# Tuning a nanobody against a restriction endonuclease S subunit

An arginine projects from a helix of the target, with a tyrosine and a leucine about a turn away on either side, placing a positive charge amid greasy side chains. The target is restriction endonuclease subunit S from Enterobacterales, possibly just one domain of it, and the binder is a nanobody. Every structure and binding effect described here is predicted by computation, with nothing measured at the bench.

Target sequence: MTRSYKDIAHFTAGSHISRIQQSADGPAFRFYATEQFLVDDWQSAFVSAEKEQWVKTHQDVVLAQKGDVVISLIHGKAVRVSADNAGRILGNNYVKVDVNDSQINAAWFLWHFNESPEGRRQRIQTTQGSTVVQRIAVNELKNFTVTLPPLAQQKAMGGLYLAAREKRFYQQRIAALSEQQILRLLSGMI

Starting nanobody: QVQLQESGGGLVQAGGSLRLSCTTSGFTLILALLSWFRQAPGEEREFVGRIDPLSGSTRYADSVKGRFTISRDNAKNTFYLQMNSLKTEDTAVYYCAAYLPPRDETYWGQGTQVTVSS

Predicted complex (target, then binder):
Amino acid sequence: MTRSYKDIAHFTAGSHISRIQQSADGPAFRFYATEQFLVDDWQSAFVSAEKEQWVKTHQDVVLAQKGDVVISLIHGKAVRVSADNAGRILGNNYVKVDVNDSQINAAWFLWHFNESPEGRRQRIQTTQGSTVVQRIAVNELKNFTVTLPPLAQQKAMGGLYLAAREKRFYQQRIAALSEQQILRLLSGMI
Amino acid sequence: QVQLQESGGGLVQAGGSLRLSCTTSGFTLILALLSWFRQAPGEEREFVGRIDPLSGSTRYADSVKGRFTISRDNAKNTFYLQMNSLKTEDTAVYYCAAYLPPRDETYWGQGTQVTVSS
């Protein structure tokens, strides 16, 4: 059955960071931005050594919580928020996705958006006719279509996707170690 | 069956040095990010530093930067915290931890007491 993303999930756009009202006596927050996304996508080991920005505020802000599905509107990719990046203010280039568990499995959603032919085609359509890198518009994202298999099949496919991602992570780190060993060998030949 | 065990804690005078070890089992070291945390009585657990054992890249909390160094020995499944120029404020139980990104899971050691006397 073909459904719209807005029919199977709730989409919450991140906070406009420049509009946050600071309060010296408010709780302190750090931000979820590109460096945190790259960590959660396993492209980086951890946030770089540069100073992190923070804000104290009583204003209601959108927070990234551990295990949340978030989409980077700039990168066109969905990740799960890691424990290390939990509690950070989600920026306006990000959308939190709360799937309806009775209709769609969260891991299957990650696969559908990130890798499926149906998801890829729709992501590409949001960039057609432009000569500049485009941010996915939240309203366009909500109107993405999805063809849902039964929940049991979704859970099996979602589990397989996560296992494939894990295997790639291991293979990449083993390959990097192998390269380091070769480079150490070459240094010893001088 | 992931296990971490700290050793090397003890009593040391301010300005002194101490080296903690964390021996690990049940995972391949280069597949994790390895961290030290500490907790003083009545306080929340505080990040001290982290190493990527593959690259050797490190990150430290501002309170310890320049004084503490994390290293690893991948062959021994062990990583270390070298603490120099110790201050009384460094008194805490020190924990090692391993974070496995694919699982989003952190495994903790039991902790070792470090006490810095004036």

Numbering runs sequentially along each chain and follows no antibody scheme. The arginine is target R173. In the starting model, the nanobody's CDR1 and CDR2 loops gather around it and also reach a target loop bearing A45 and F46. CDR3 meets the helix near target E166 and extends to target S82 and A83. In each trial, a script mutates the running best.

## Trial 1: D104R

Carrying D104R, the binder is predicted to attach far less firmly. Binder D104, in CDR3, rests against target S82 and hydrogen-bonds to the backbone of target A83. With arginine there, no reliable bound arrangement emerges. A short carboxylate can accept a hydrogen bond from a backbone amide, which a long, positive side chain cannot, and this may explain the loss. The starting design remains the running best.

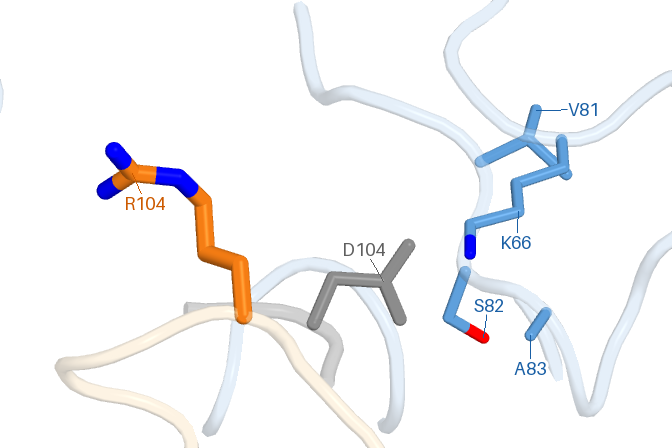
D104R overlaid on the earlier pose, with the old side chain gray, the new one orange, and target K66, V81, S82 and A83 blue. In every panel, a dashed line is a polar contact in that particular model; the text counts only contacts that most of the models share.

## Trial 2: Y99D/R103G

The sequence containing Y99D/R103G is expected to bind much more loosely. In CDR3, binder Y99 only grazes target S82 and D84, while binder R103 forms a salt bridge with target E166. The variant cannot be placed with confidence. Glycine removes the bridging charge, and aspartate could bring an acid near target D84, so either mutation might be responsible.

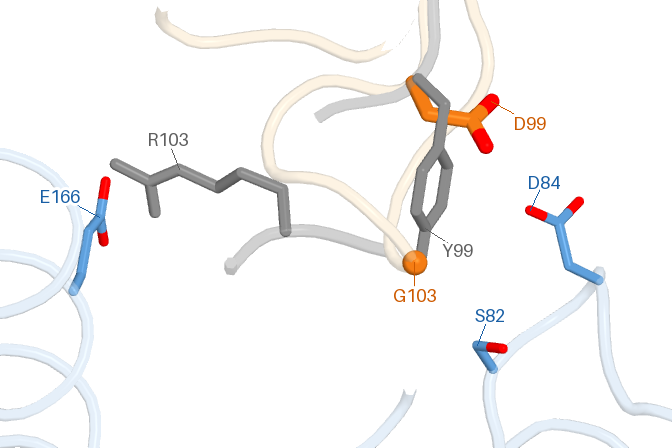
Y99D/R103G overlaid on the earlier pose, beside target S82, D84 and E166.

## Trial 3: L33A/D52E

With L33A/D52E installed, the nanobody is modelled as a far inferior binder. Binder L33, in CDR1, lies against target A45 and F46. Binder D52, in CDR2, touches A45 and pairs with target R173. No convincing complex forms after the change. Alanine gives up hydrophobic surface and glutamate holds its charge farther out, but their effects cannot be separated.

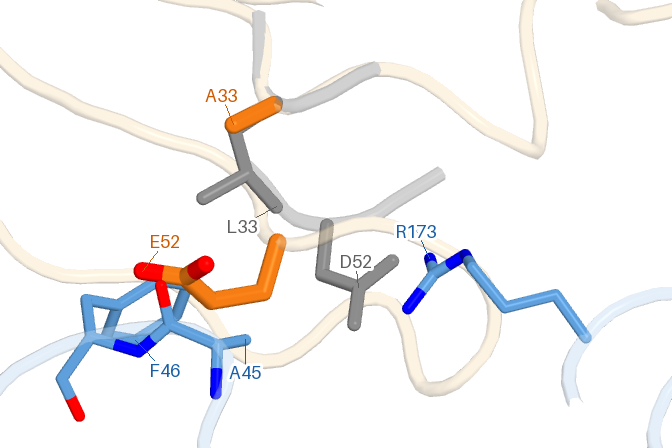
L33A/D52E superimposed on the earlier pose, with target A45, F46 and R173.

## Trial 4: L54I/D104N

Carrying L54I/D104N, the binder is computed to hold on far less firmly. Binder L54, in CDR2, nestles against target R173, A176 and L177, and its backbone hydrogen-bonds to target Q180. Binder D104 engages target S82 and A83. The variant's placement is uncertain, although both mutations look conservative. Branching closer to the backbone at 54, losing the charge at 104, or both may be the cause.

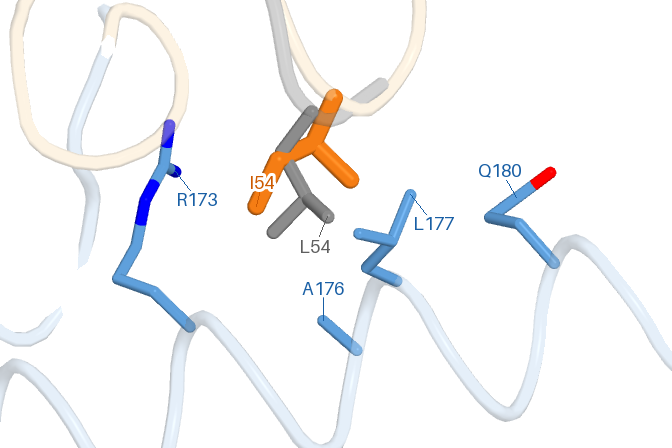
L54I with target R173, A176, L177 and Q180.

## Trial 5: L54Y

The sequence containing L54Y binds far more loosely in the prediction. Leucine's fit against target R173, A176 and L177 gives way to a complex too uncertain to read. This single mutation shows that binder position 54 is sensitive on its own. A flat, rigid ring probably follows the helix surface less well than leucine does.

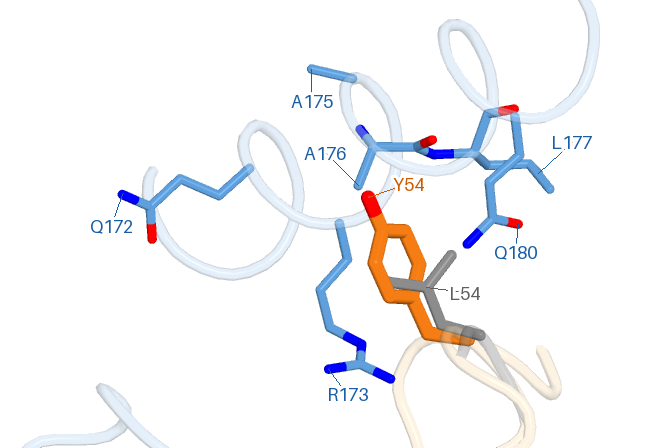
L54Y overlaid on the earlier pose, near target residues including R173, A176, L177 and Q180.

## Trial 6: T106S

With T106S installed, the nanobody is predicted to be a roughly equivalent binder. Neither threonine nor serine at this CDR3 position keeps a lasting contact with the target, so removing a methyl group plausibly matters little. Binder D52 picks up a contact with target F46, to no clear benefit. The mutation is not kept.

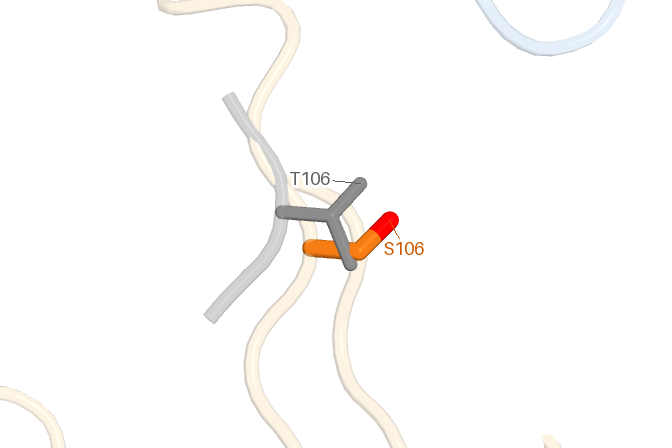
T106S, with no target residue near enough to draw.

## Trial 7: Y99Q

Carrying Y99Q, the binder is expected to attach much less firmly. Binder Y99 merely brushes target S82 and D84, yet the glutamine variant finds no dependable pose. Such faint contacts do not explain so large a loss. The ring may help support the shape of CDR3.

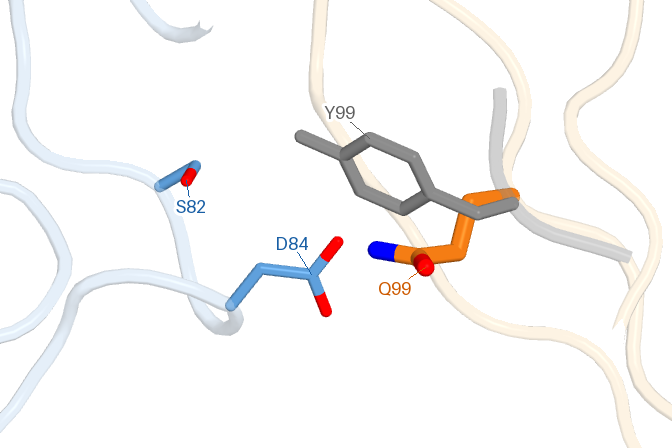
Y99Q superimposed on the earlier pose, beside target S82 and D84.

## Trial 8: S55N/T58S

The sequence containing S55N/T58S is predicted to bind more tightly. Both positions lie in CDR2, at the fringe of the interface. Before and after, binder residue 55 skims target Q180 and binder residue 58 skims target F46. Meanwhile, binder L31 loses its contact with target R173. None of this accounts for the gain, and neither mutation can be credited alone. Both enter the running best.

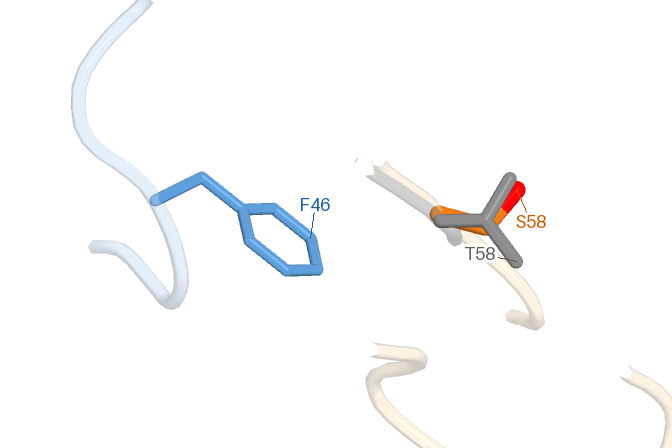
T58S next to target F46.

## Trial 9: R59S/Y99F

With R59S/Y99F installed, the modelled nanobody is a far poorer binder. In the running best, R59 of CDR2 lies along target F46 and A49 and hydrogen-bonds to the backbone of target V47. Serine keeps only the F46 contact. Binder F99 now presses against target D84, and binder L33 gains contact with F46. Losing arginine's reach is a plausible cause, though the missing tyrosine hydroxyl could also matter.

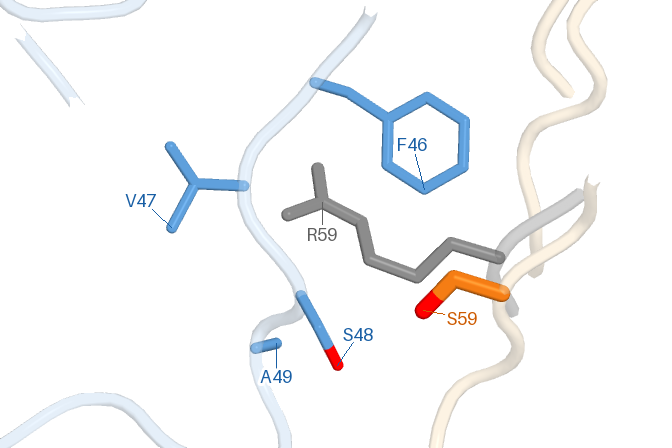
R59S with target F46, V47, S48 and A49.

## Trial 10: L31F

Carrying L31F, the binder is computed to attach more firmly. Binder L31, in CDR1, touches only target Y170 in the running best, whereas phenylalanine spans target Y170, R173 and I174. Binder D104 also settles against target A83. The broader ring appears to cover a hydrophobic stretch of helix that leucine only partly reaches. L31F joins S55N/T58S in the running best.

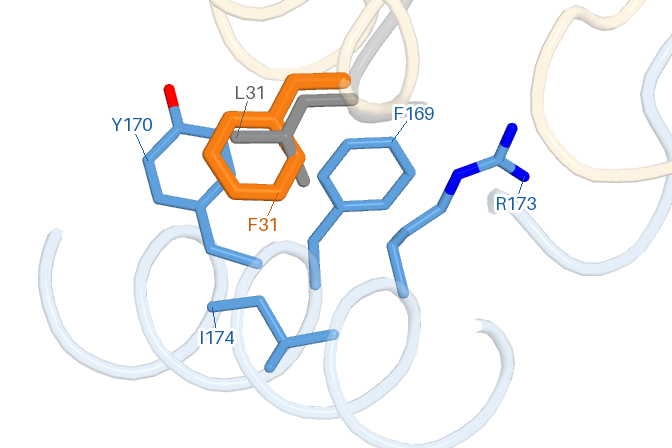
L31F with target F169, Y170, R173 and I174.

## Trial 11: D104A

The sequence containing D104A is expected to bind more loosely. Alanine gives up the packing against target S82 and A83 and the hydrogen bond to the A83 backbone, leaving a glancing touch on target K66. Elsewhere, binder F31, L33 and R59 gain contacts with target F169, V39 and E35 respectively, while binder D52 loses target A45. Together with the earlier mutations at 104, this suggests that aspartate's short, charged hydrogen-bond acceptor suits the spot.

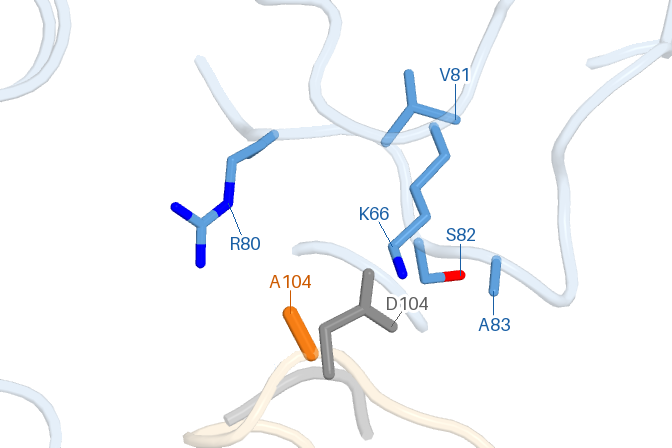
D104A with target K66, R80, V81, S82 and A83.

## Trial 12: L100F

With L100F installed, the nanobody is predicted to be a superior binder. Binder L100, in CDR3, has no persistent target contact, and phenylalanine only just reaches target Y170. Binder F31 also loses contact with target R173. These small shifts do not readily explain the improvement, though the ring might steady the loop. L100F is carried forward with L31F/S55N/T58S.

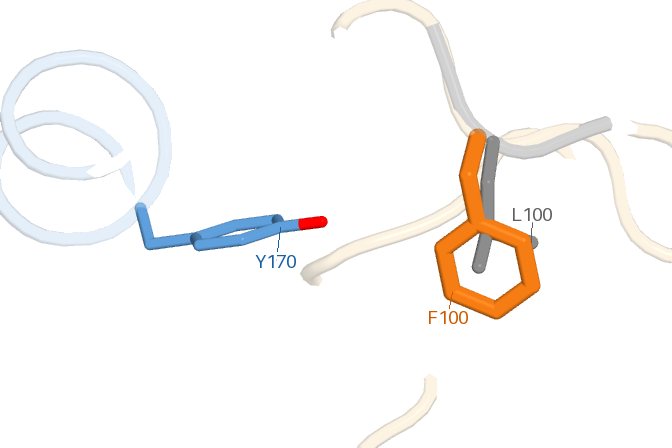
L100F next to target Y170.

## Trial 13: P102L

Carrying P102L, the binder attaches far less firmly in the model. Binder P102, in CDR3, sits among target W42, E166, F169 and Y170, and leucine touches the very same residues. The contacts therefore leave the loss unexplained. Proline's compact ring may fit this largely aromatic patch more closely, or its restricted backbone may hold the loop in shape.

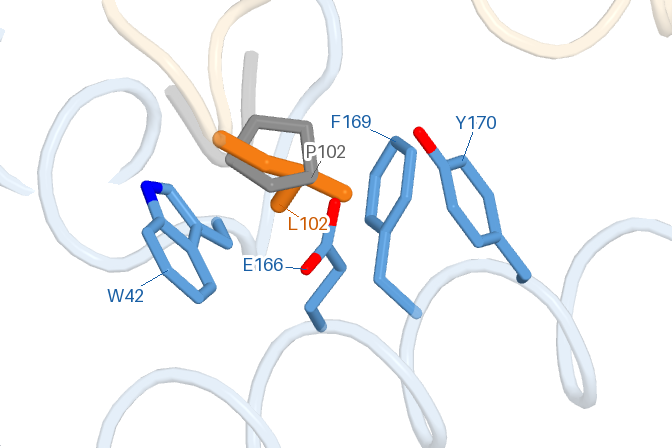
P102L among target W42, E166, F169 and Y170.

## Trial 14: D52W/P102V

The sequence containing D52W/P102V is computed to bind much more loosely. Tryptophan cannot reproduce the salt bridge from binder D52 to target R173, and it adds bulk near target A45. Valine replaces the proline that rests in the target's aromatic patch. No trustworthy pose results, and either mutation could be enough to explain that.

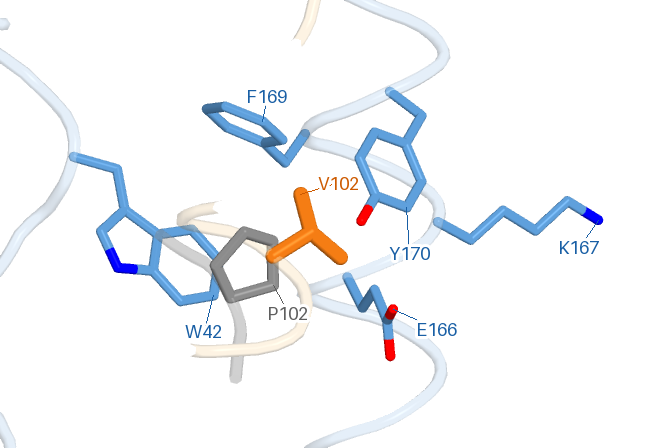
P102V overlaid on the earlier pose, with target W42, E166, K167, F169 and Y170.

## Trial 15: L54W

With L54W installed, the nanobody is expected to be an inferior binder. Tryptophan still contacts target R173 and A176 and adds a hydrogen bond to the R173 backbone, while binder R59 gains target V47. However, leucine's contact with target L177 and its backbone hydrogen bond to target Q180 disappear. The penalty is milder than tyrosine's in an earlier background, so shape probably matters more here than size alone.

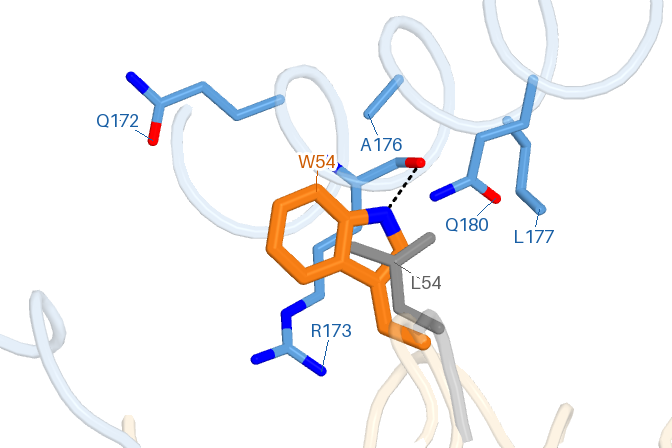
L54W with target Q172, R173, A176, L177 and Q180.

## Trial 16: I51V/D52M

Carrying I51V/D52M, the binder is predicted to grip far less firmly. In CDR2, binder I51 scarcely meets target F46, while D52 touches target A45 and bridges to target R173. The variant has no well-defined position on the target. Uncharged methionine is the likelier culprit, but D52 is never mutated alone, so that remains an inference.

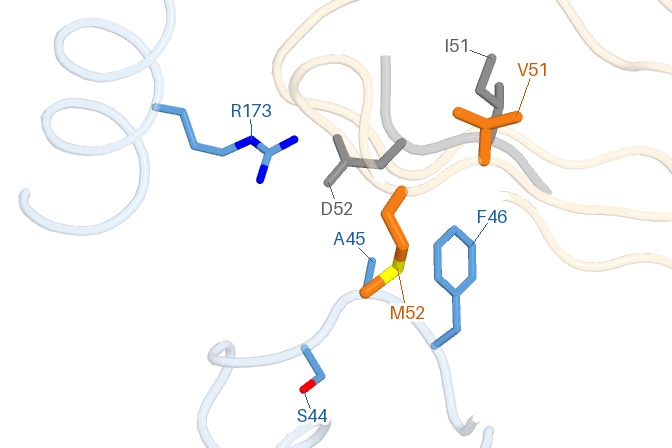
I51V/D52M superimposed on the earlier pose, with target S44, A45, F46 and R173.

## Trial 17: A32E

The sequence containing A32E is modelled as binding far more loosely. Binder A32, in CDR1, lightly touches target R173, but glutamate forms no lasting contact with that arginine or any other target residue.

Other contacts shift. Binder P101 loses target W42, and binder P102 loses target Y170. Binder F31 regains R173, and binder R59 pairs with target E52 while nearing the like charge of target R30. The larger, charged side chain may be disturbing how the loops sit.

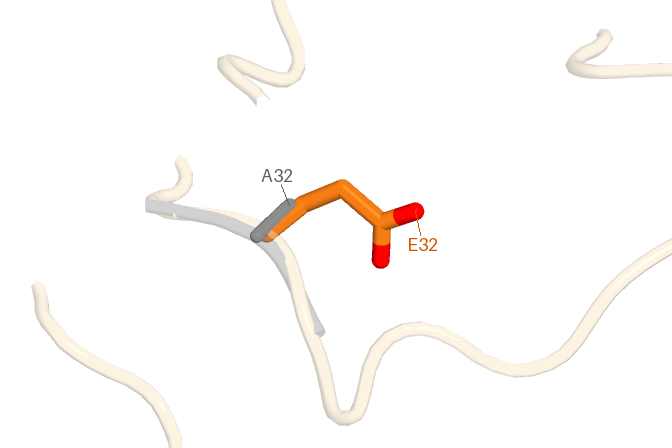
A32E, with no target residue close enough to show.

## Trial 18: R50E

With R50E installed, the nanobody is predicted to be a much weaker binder. Binder R50, in CDR2, leans on target F46 and forms a salt bridge with target D84. Glutamate keeps the F46 contact but sets a negative charge beside D84. Turning attraction into repulsion is the likely explanation, and the mutation is dropped.

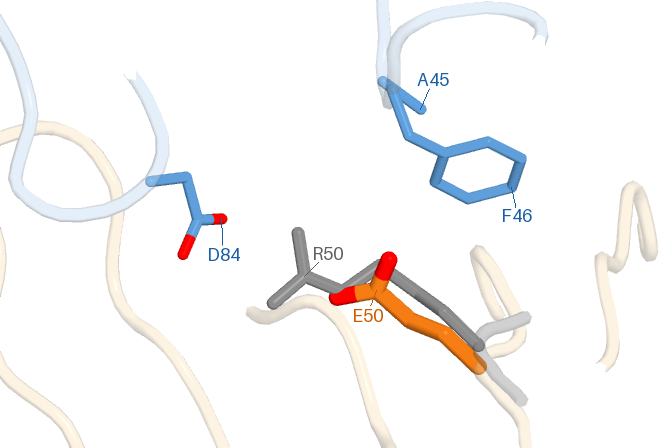
R50E with target A45, F46 and D84.

## The final design

The overall best design carries L31F/S55N/T58S/L100F. It is predicted to bind far better than the starting nanobody, and its interface is modelled with confidence.

Final sequence: QVQLQESGGGLVQAGGSLRLSCTTSGFTLIFALLSWFRQAPGEEREFVGRIDPLNGSSRYADSVKGRFTISRDNAKNTFYLQMNSLKTEDTAVYYCAAYFPPRDETYWGQGTQVTVSS

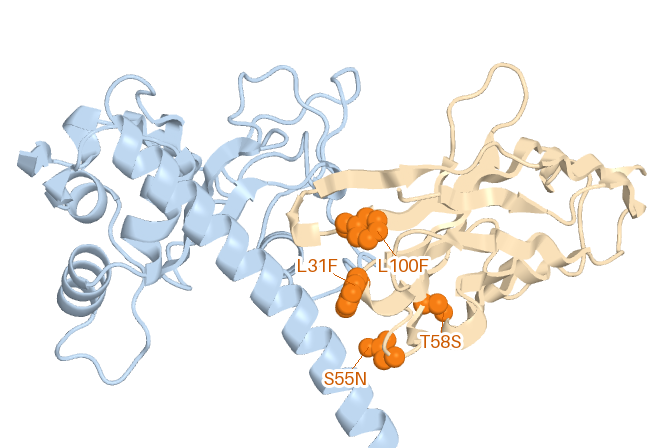
The whole final complex, with the target pale blue, the binder pale orange and the side chains that differ from the start as orange spheres.

## What this target wants from a binder

Along the target helix, the predictions favor hydrophobic side chains of particular shapes. Binder position 31 does better with phenylalanine, which covers target Y170 and I174. Position 54 prefers leucine to tyrosine or tryptophan against target R173, A176 and L177. Position 102 prefers proline amid target W42, F169 and Y170. Binder I30, L33 and P101 add further packing, though none is tested alone.

Around this packing, the predictions favor matched polar partners, most clearly binder R50 facing target D84 and binder D104 at the backbone of target A83. Binder D52 with target R173, binder R103 with target E166, and binder R59 against target F46 also look worth keeping, although that evidence comes from paired mutations.

At the margins of the interface, the models favor phenylalanine at binder position 100, the N55/S58 pair, and leaving A32 and Y99 in place, so a faint contact does not mean a position is free to change. They argue against reversing the charge at 50 or 104, putting glutamate at 32, placing a large aromatic ring at 54, and replacing the proline at 102.